Side-chain swaps in a nanobody modelled against a SLOG family protein

The target is a SLOG family protein from Christensenella intestinihominis, possibly a single domain of it.

Target sequence: MKKYTCCFTGPGPERLPFSMTCRSLRRDFLYERILSAIVEKRKHDHCRTFLCGMDQGADLLCAQAVLELKEEFCASIRLACVLTYPGQAEDWPKKAREQYQSILERADRRIVLQDEETNGCLLAQKRFMIKRSSHLIAVSNGIYGGLPAYAVDYARKRGLSITVIEPALPSGHIL

Starting nanobody, numbered sequentially rather than by an antibody scheme: QVQLQESGGGLVQAGGSLRLSCAASGNIFRLMIMGWYRQAPGKEREFVAAIFPNGDTLYADSVKGRFTISRDNAKNTVYLQMNSLKPEDTAVYYCASFVGRYWGQGTQVTVSS

The predicted pose of the binder on its target:
């Protein structure tokens, strides 16, 4: 049901303050905030289904977090991967393709929107997920234009509950 | 760097209670998901409980209703209240960050029948 469905959006690896291929304090900290956001949606908004576009970068962390909570911590949640076309990851670096395939093998559902790449396929993917969700978890620093800004704006106009997670650590390592 | 130190382990009879504490150092404790894990001899380490920055909790099915995790951000401390203890709860209990970047050294809990 749309009411209990949350989707993700986030930047590609070039906009993250850490490498996707090496474990780091910065990556671990973002990952923990993603885990926390998912649990909050599960516990307080009763979300059971999480939709992920599986793009390089933050999407892969979000999908992995859903799987870890499902598999290791007995959270009653599911991952549905919404792919643009079958070759979505074909041209990615080897490690990214391996992470993508590992996640797909463990996902509960796989939805492929079209047969081949087109100029609008990423936009169509974002709209598809947002239209079927009542919740959005967005990894964003608030500055990016383009698809990340579009997805948040589209979700807001459609009345989704939006949680924003900034990928950088807060200044001074807080509190 | 975060350093974690457990305390409160010991020997207890079945049906008894123990309270474990985990003192954390560092300025990011309030942002961290904290957890308890345990490892019995000859078994893999297993998840026991986690507490999130906003106070939400998760528990392994084997301990639900008997164990309670809590945190005190002013003291940088995580607790595990263990009630109605059973011999199968015997293990070394570890305090850790949820993603496993920081681990304590462990405290032994032994539940005799």
């Amino acid at each position: 049901m749309k009411k209990y469905t949350c989707c993700f959006t986030g930047p590609g690896p070039e906009r993250l303050p850490f490498s996707m291929t090496c474990r780091s304090l910065r990556r671990d900290f973002l990952y923990e905030r993603i885990l926390s956001a998912i649990v909050e949606k599960r516990k307080h908004d009763h979300c059971r289904t999480f939709l992920c576009g599986m793009d390089q970068g933050a999407d892969l962390l979000c999908a992995q977090a859903v799987l870890e909570l499902k598999e290791e911590f007995c959270a009653s949640i599911r991952l549905a991967c919404v792919l643009t076309y079958p070759g979505q990851a074909e041209d990615w670096p080897k490690k990214a393709r391996e992470q993508y395939q590992s996640i797909l093998e463990r996902a509960d559902r796989r939805i492929v929107l079209q047969d081949e790449e087109t100029n609008g396929c990423l936009l169509a993917q974002k709209r598809f997920m947002i239209k079927r969700s009542s919740h959005l978890i967005a990894v964003s620093n608030g500055i990016y234009g383009g698809l990340p800004a579009y997805a948040v704006d589209y979700a807001r106009k459609r009345g989704l509950s939006i949680t924003v997670i900034e990928p950088a650590l807060p200044s001074g390592h807080i509190l | 760097q975060v350093q974690l130190q457990e305390s409160g382990g010991g020997l207890v009879q079945a049906g008894g209670s123990l309270r474990l504490s985990c003192a954390a150092s560092g300025n990011i404790f309030r942002l961290m998901i904290m957890g308890w894990y345990r490892q019995a001899p000859g078994k893999e380490r297993e998840f026991v409980a986690a507490i999130f920055p906003n106070g939400d909790t998760l528990y392994a099915d084997s301990v639900k209703g008997r164990f309670t995790i809590s945190r005190d951000n002013a003291k940088n401390t995580v607790y595990l209240q263990m009630n109605s203890l059973k011999p199968e709860d015997t293990a070394v209990y570890y305090c850790a960050s949820f993603v496993g970047r920081y681990w304590g050294q462990g405290t032994q809990v032994t539940v005799s029948s």

However plausible they appear, all structures and binding effects described here are computed, not measured.

The first design makes the swap D56E in CDR2, and the result is a large predicted loss. In the starting nanobody, D56 rests against target K43 and forms a hydrogen bond with target H44. With glutamate, no reliable bound arrangement emerges. The charge is the same and the side chain only one methylene longer, which suggests that this site is sensitive to reach. The starting nanobody remains the current lead.

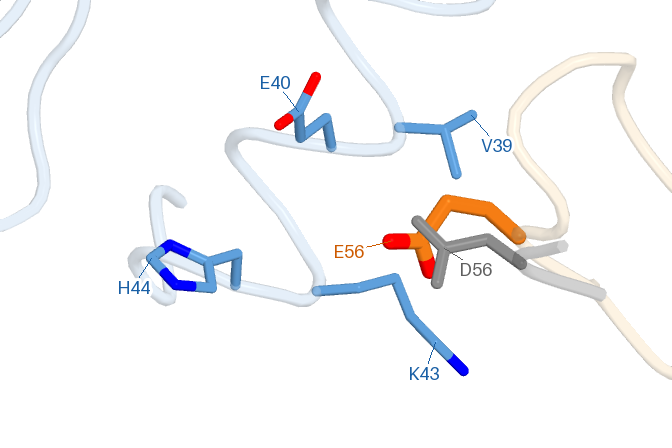
The D56E swap beside target V39, E40, K43 and H44, with the old side chain in gray, the new one in orange and target residues in blue. The close-ups each come from a single predicted structure, whose polar contacts are dashed; the description keeps to bonds found in a majority of the models.

F52I/F98I, which replaces one aromatic ring in CDR2 and another in CDR3, improves predicted binding. Both phenylalanines touch target L35, and neither isoleucine does, but I52 still meets target S36 and V39, and I98 still meets target F73. Binder N54 gains packing and a hydrogen bond with target E40, while binder L31 leaves target F29. The smaller side chains may let the loops settle differently, although this design cannot apportion the gain between them. It becomes the current lead.

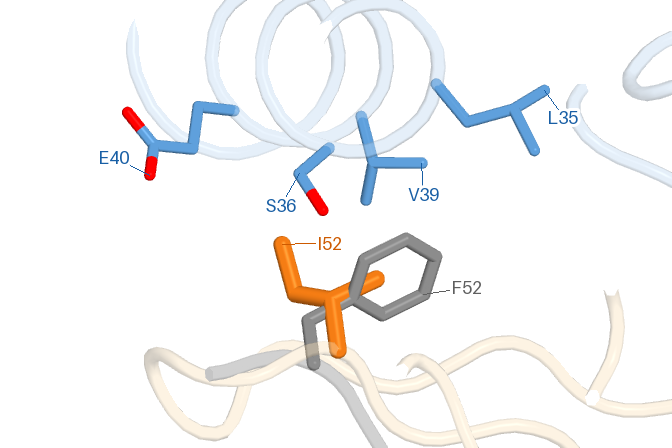
The F52I swap with target L35, S36, V39 and E40.

With P53H in CDR2, predicted binding is sharply reduced. The proline only grazes target S36, whereas the histidine donates or accepts a hydrogen bond there. Binder L58 also picks up target F73, but neighbouring N54 loses its contacts with target E40. A bulky ring at position 53 probably disturbs the loop by more than a new hydrogen bond can repay. Proline is retained.

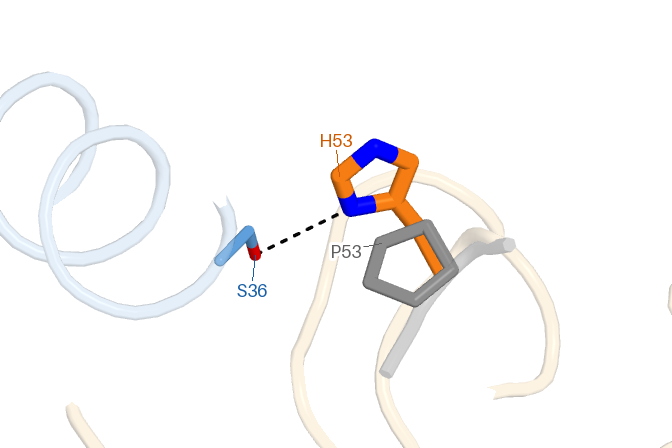
The P53H swap next to target S36.

The CDR1 swap M32H brings a predicted gain. Methionine makes only marginal contact with target E32, but histidine lies against that glutamate and hydrogen bonds to it. The likely benefit is that an exposed carboxylate acquires a polar partner, which methionine supplies poorly. H32 joins I52 and I98 in the current lead.

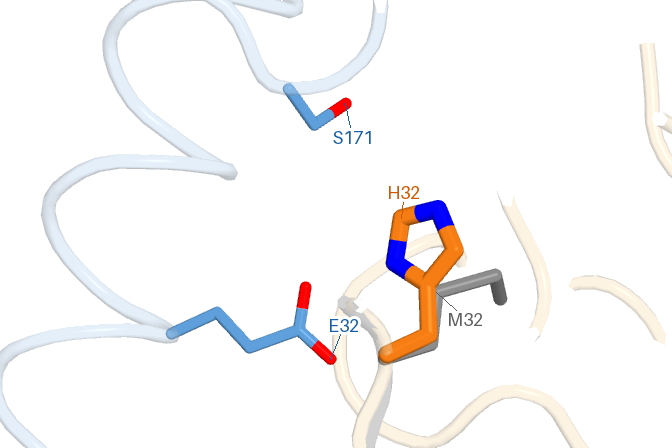
The M32H swap with target E32 and S171.

At the next CDR1 position, I33M is predicted to impair binding severely. I33 contacts target E32 and L35, and its backbone forms a hydrogen bond with that same glutamate. Methionine preserves only the L35 contact. Hydrophobicity alone thus seems insufficient, and the compact, beta-branched isoleucine may be what holds the backbone in position. The swap is discarded.

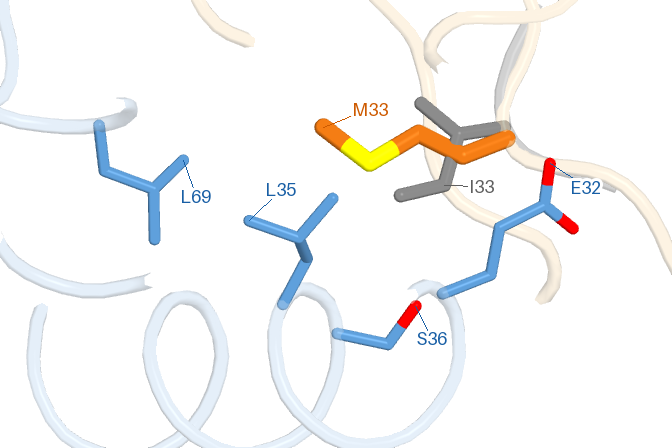
The I33M swap among target E32, L35, S36 and L69.

R101G in CDR3 is far inferior by the score. In the current lead, binder R101 lies against target R23, bringing two positive charges close together, while glycine makes no lasting contact with the target. Any relief from repulsion is apparently outweighed, perhaps by the lost packing or by the flexibility of a second glycine directly after binder G100. Arginine stays.

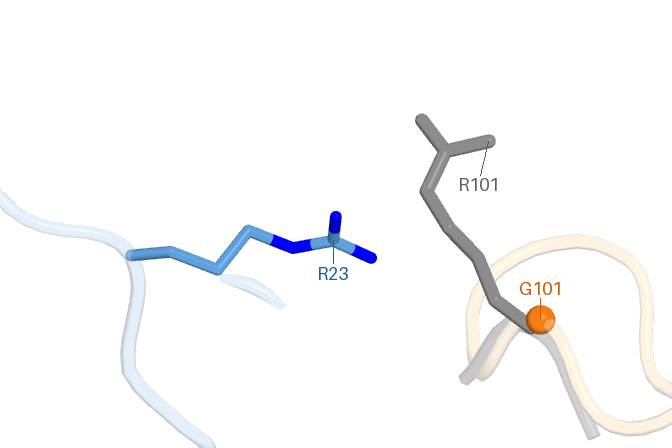
The R101G swap near target R23.

A design carrying I33Q shows a large predicted loss. The isoleucine's backbone hydrogen bond to target E32 and its packing with target E32 and L35 give way to a complex too uncertain to interpret. Glutamine could in principle bond to the glutamate, but it is unbranched at the beta carbon, like methionine, and a poor partner for leucine. Both results point to a need for isoleucine's shape, and the current lead keeps it.

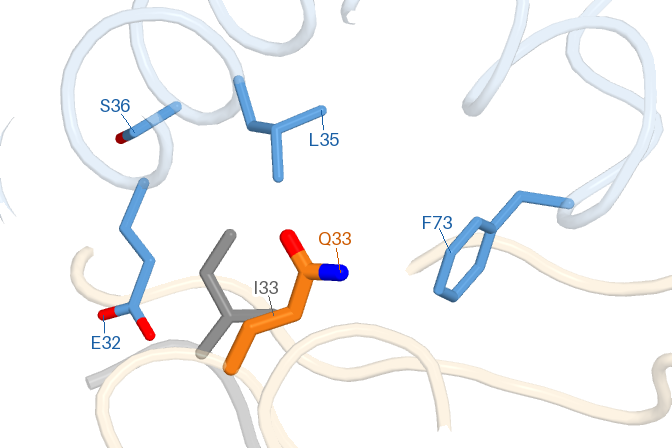
The I33Q swap with target E32, L35, S36 and F73.

Pairing N54V/D56Q in CDR2 strongly reduces predicted binding. In the current lead, binder N54 only brushes target E40 and H44, while D56 contacts target K43 and H44 and hydrogen bonds to the histidine. The variant cannot be placed on the target with confidence. Glutamine lengthens position 56, as glutamate did, and also removes its charge, while valine removes a polar group. Either change could be responsible, and neither is carried forward.

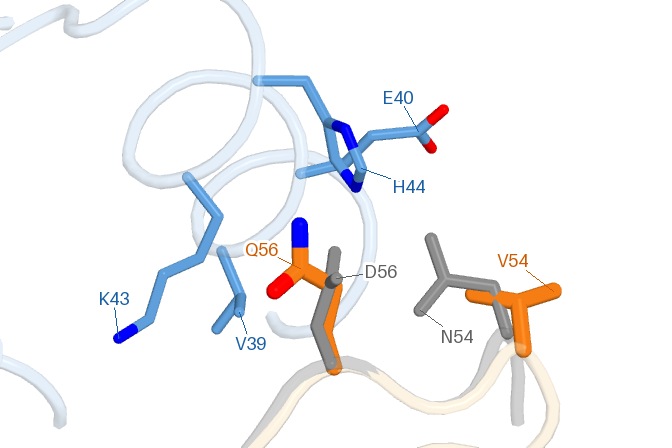
The N54V/D56Q variant laid onto the earlier design's pose, with target V39, E40, K43 and H44.

T57E, also in CDR2, leaves predicted binding essentially unchanged. Position 57 binds target K43 through a backbone hydrogen bond, which glutamate maintains as threonine does. The added negative charge forms no salt bridge with the lysine, and binder L58 slips away from target A75. The side chain at 57 seems to matter little, and the current lead is not replaced.

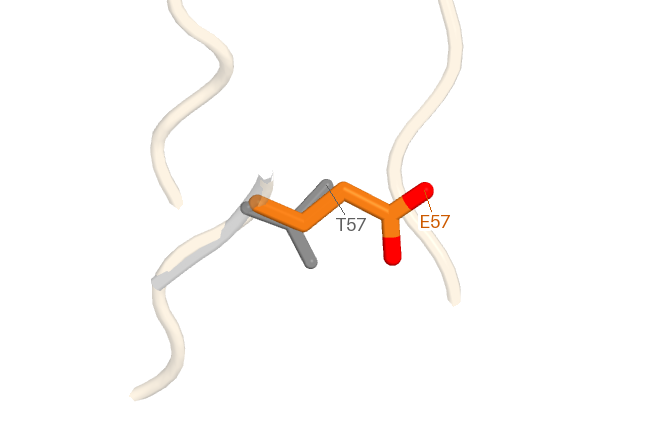
The T57E swap, with no target residue near enough to be drawn.

The CDR3 swap G100P is predicted to improve binding. Glycine lightly touches target R23, and proline does little more, skimming target R23 and D28. The larger changes occur around it. Binder R101 leaves the like-charged target R23 and forms a salt bridge with target E68, binder V99 gives up a backbone hydrogen bond to target R23, and binder L58 gains contact with target V39. Proline restricts the backbone and plausibly steers the arginine toward a more suitable partner. This design is the new current lead.

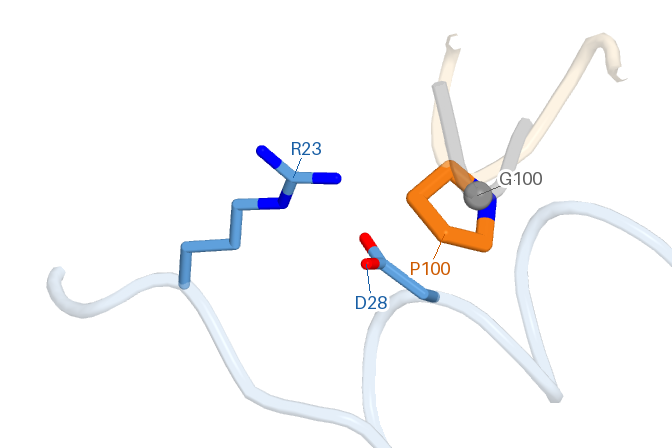
The G100P swap with target R23 and D28.

For I28L/L58S, spanning CDR1 and CDR2, the predicted loss is large. Binder I28 normally touches target H173, and L58 covers target V39, F73 and A75, but the variant yields no dependable model of the complex. A small polar serine would be a poor cover for that hydrophobic patch, although the change in branching at position 28 may also contribute. Both swaps are set aside.

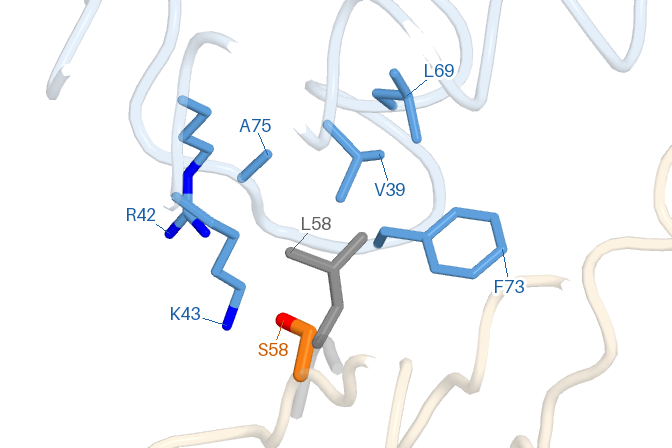
The L58S swap with target V39, R42, K43, L69, F73 and A75.

Combining I98S/V99I in CDR3 proves much inferior by the score. Serine trades the packing of I98 against target F73 for a hydrogen bond to target E32. Isoleucine at 99 keeps the valine's contacts with target D28 and Y31 but not with target E32, and binder H32 loses its hold on that glutamate too. One new polar contact appears not to compensate for these losses, though the two swaps cannot be judged separately. The current lead stands.

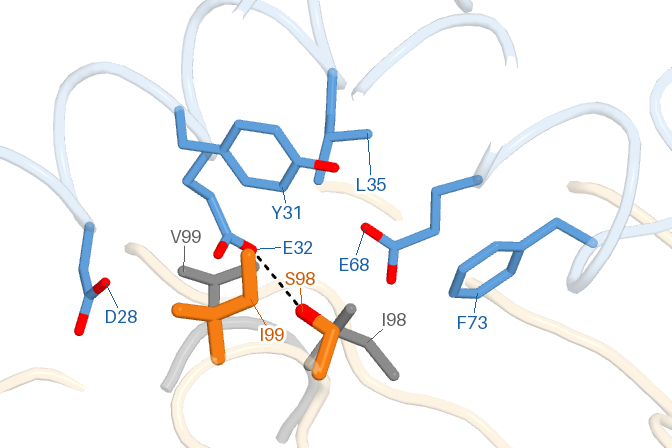
The I98S/V99I swaps with target D28, Y31, E32, L35, E68 and F73.

Predicted binding is reduced by L58I in CDR2. Leucine reaches target V39, F73 and A75, whereas isoleucine reaches only the first two. Because T57E loses the A75 contact without a clear penalty, that contact alone is unlikely to explain the result. Branching closer to the backbone may simply fit this patch less well. Leucine is kept.

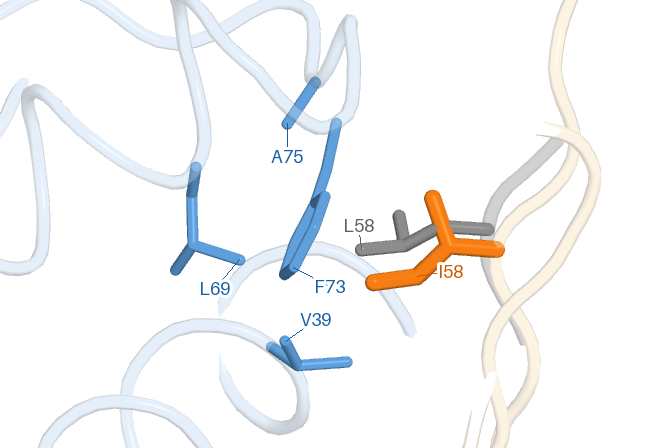
The L58I swap with target V39, L69, F73 and A75.

H32G/P53G, which removes one side chain each from CDR1 and CDR2, makes no appreciable difference to predicted binding. G32 hardly reaches target E32, so the histidine's hydrogen bond and packing disappear, and G53 loses the proline's faint contact with target S36. However, binder R30 now forms a salt bridge with target E32, which may stand in for the histidine. Position 53 appears, at least in this pairing, to accept a smaller residue more readily than a larger one. The current lead is unaltered.

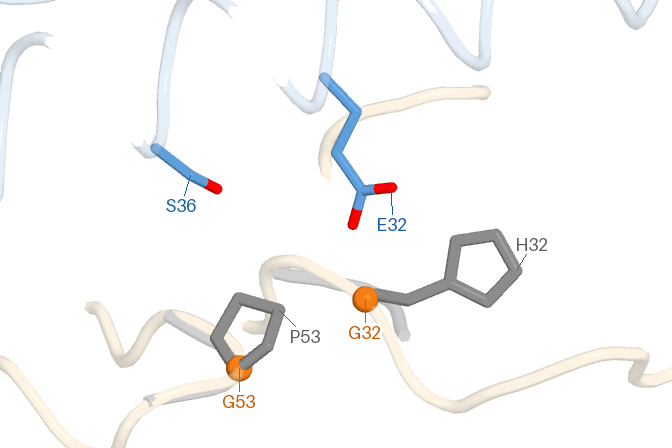
The H32G/P53G swaps with target E32 and S36.

Restoring the original CDR2 residue with I52F leaves predicted binding about the same. Phenylalanine regains target L35 and keeps target S36 and V39, while binder N54 loses its contacts with target E40 and binder L58 leaves target V39. These changes seem to balance, so the N54 hydrogen bond is probably dispensable. The result also hints that F98I supplied the earlier joint gain, although the surrounding sequence has since changed. I52 remains.

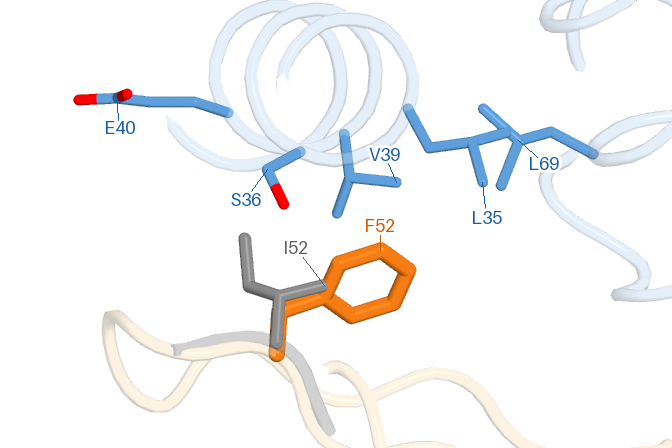
The I52F swap with target L35, S36, V39, E40 and L69.

The design N54L/V99D, altering CDR2 and CDR3, is predicted to impair binding greatly. In the current lead, binder N54 hydrogen bonds to target E40, and V99 sits against target D28, Y31 and E32. No credible binding geometry is found for the variant. Aspartate at 99 would face two acidic residues, making repulsion a reasonable explanation, but leucine also removes the polar group at 54, and the effects are not separated. Neither swap is adopted.

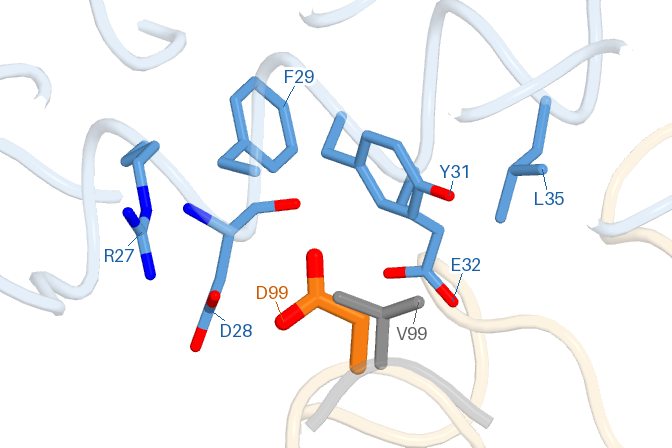
The V99D swap, with the variant laid onto the earlier design's pose, beside target R27, D28, F29, Y31, E32 and L35.

The best design overall carries M32H/F52I/F98I/G100P. It is far superior to the starting nanobody by the score, and its interface is modelled with confidence.

Final sequence: QVQLQESGGGLVQAGGSLRLSCAASGNIFRLHIMGWYRQAPGKEREFVAAIIPNGDTLYADSVKGRFTISRDNAKNTVYLQMNSLKPEDTAVYYCASIVPRYWGQGTQVTVSS

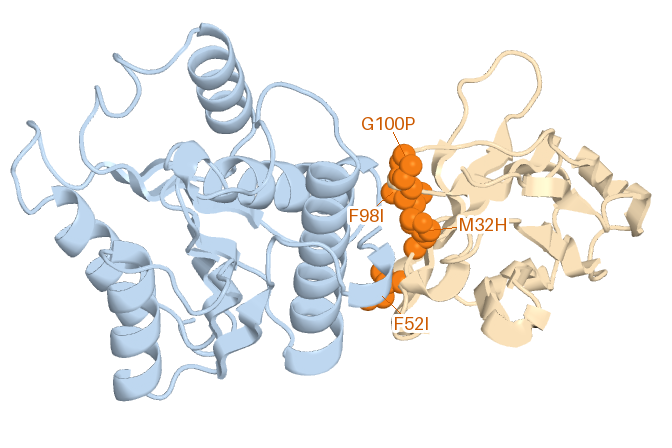
The whole final complex, with the target in pale blue, the binder in pale orange and side chains that differ from the start as orange spheres.

The predictions favor a binder that covers this target's hydrophobic patch with well-fitted nonpolar side chains. Binder I33 meets target L35, L58 spans target V39, F73 and A75, and I98 joins framework F47 and CDR2 A50 around target F73. Position 52 accepts isoleucine or phenylalanine against target S36 and V39, while V99 supplies a small, uncharged surface for target D28, Y31 and E32.

Around that patch, the predictions favor polar partners for the target's charged residues. Target E32 is served by the backbone of binder I33 and by H32, for which R30 may substitute. Binder R101, preceded by proline at 100, forms salt bridges with target E68 and E72, and framework Y37 also hydrogen bonds to target E72. A short aspartate at binder position 56 suits target K43 and H44, while position 57 contributes through its backbone.

The predictions argue against lengthening binder D56, replacing I33 with methionine or glutamine, placing a bulky ring at 53, shifting the branch point of L58 or cutting R101 back to glycine. Serine at 58 or 98, aspartate at 99 and hydrophobic residues at 54 are also suspect, although each appears only alongside another swap. Throughout, a new hydrogen bond is favored when it adds to the existing fit, and not when it displaces it.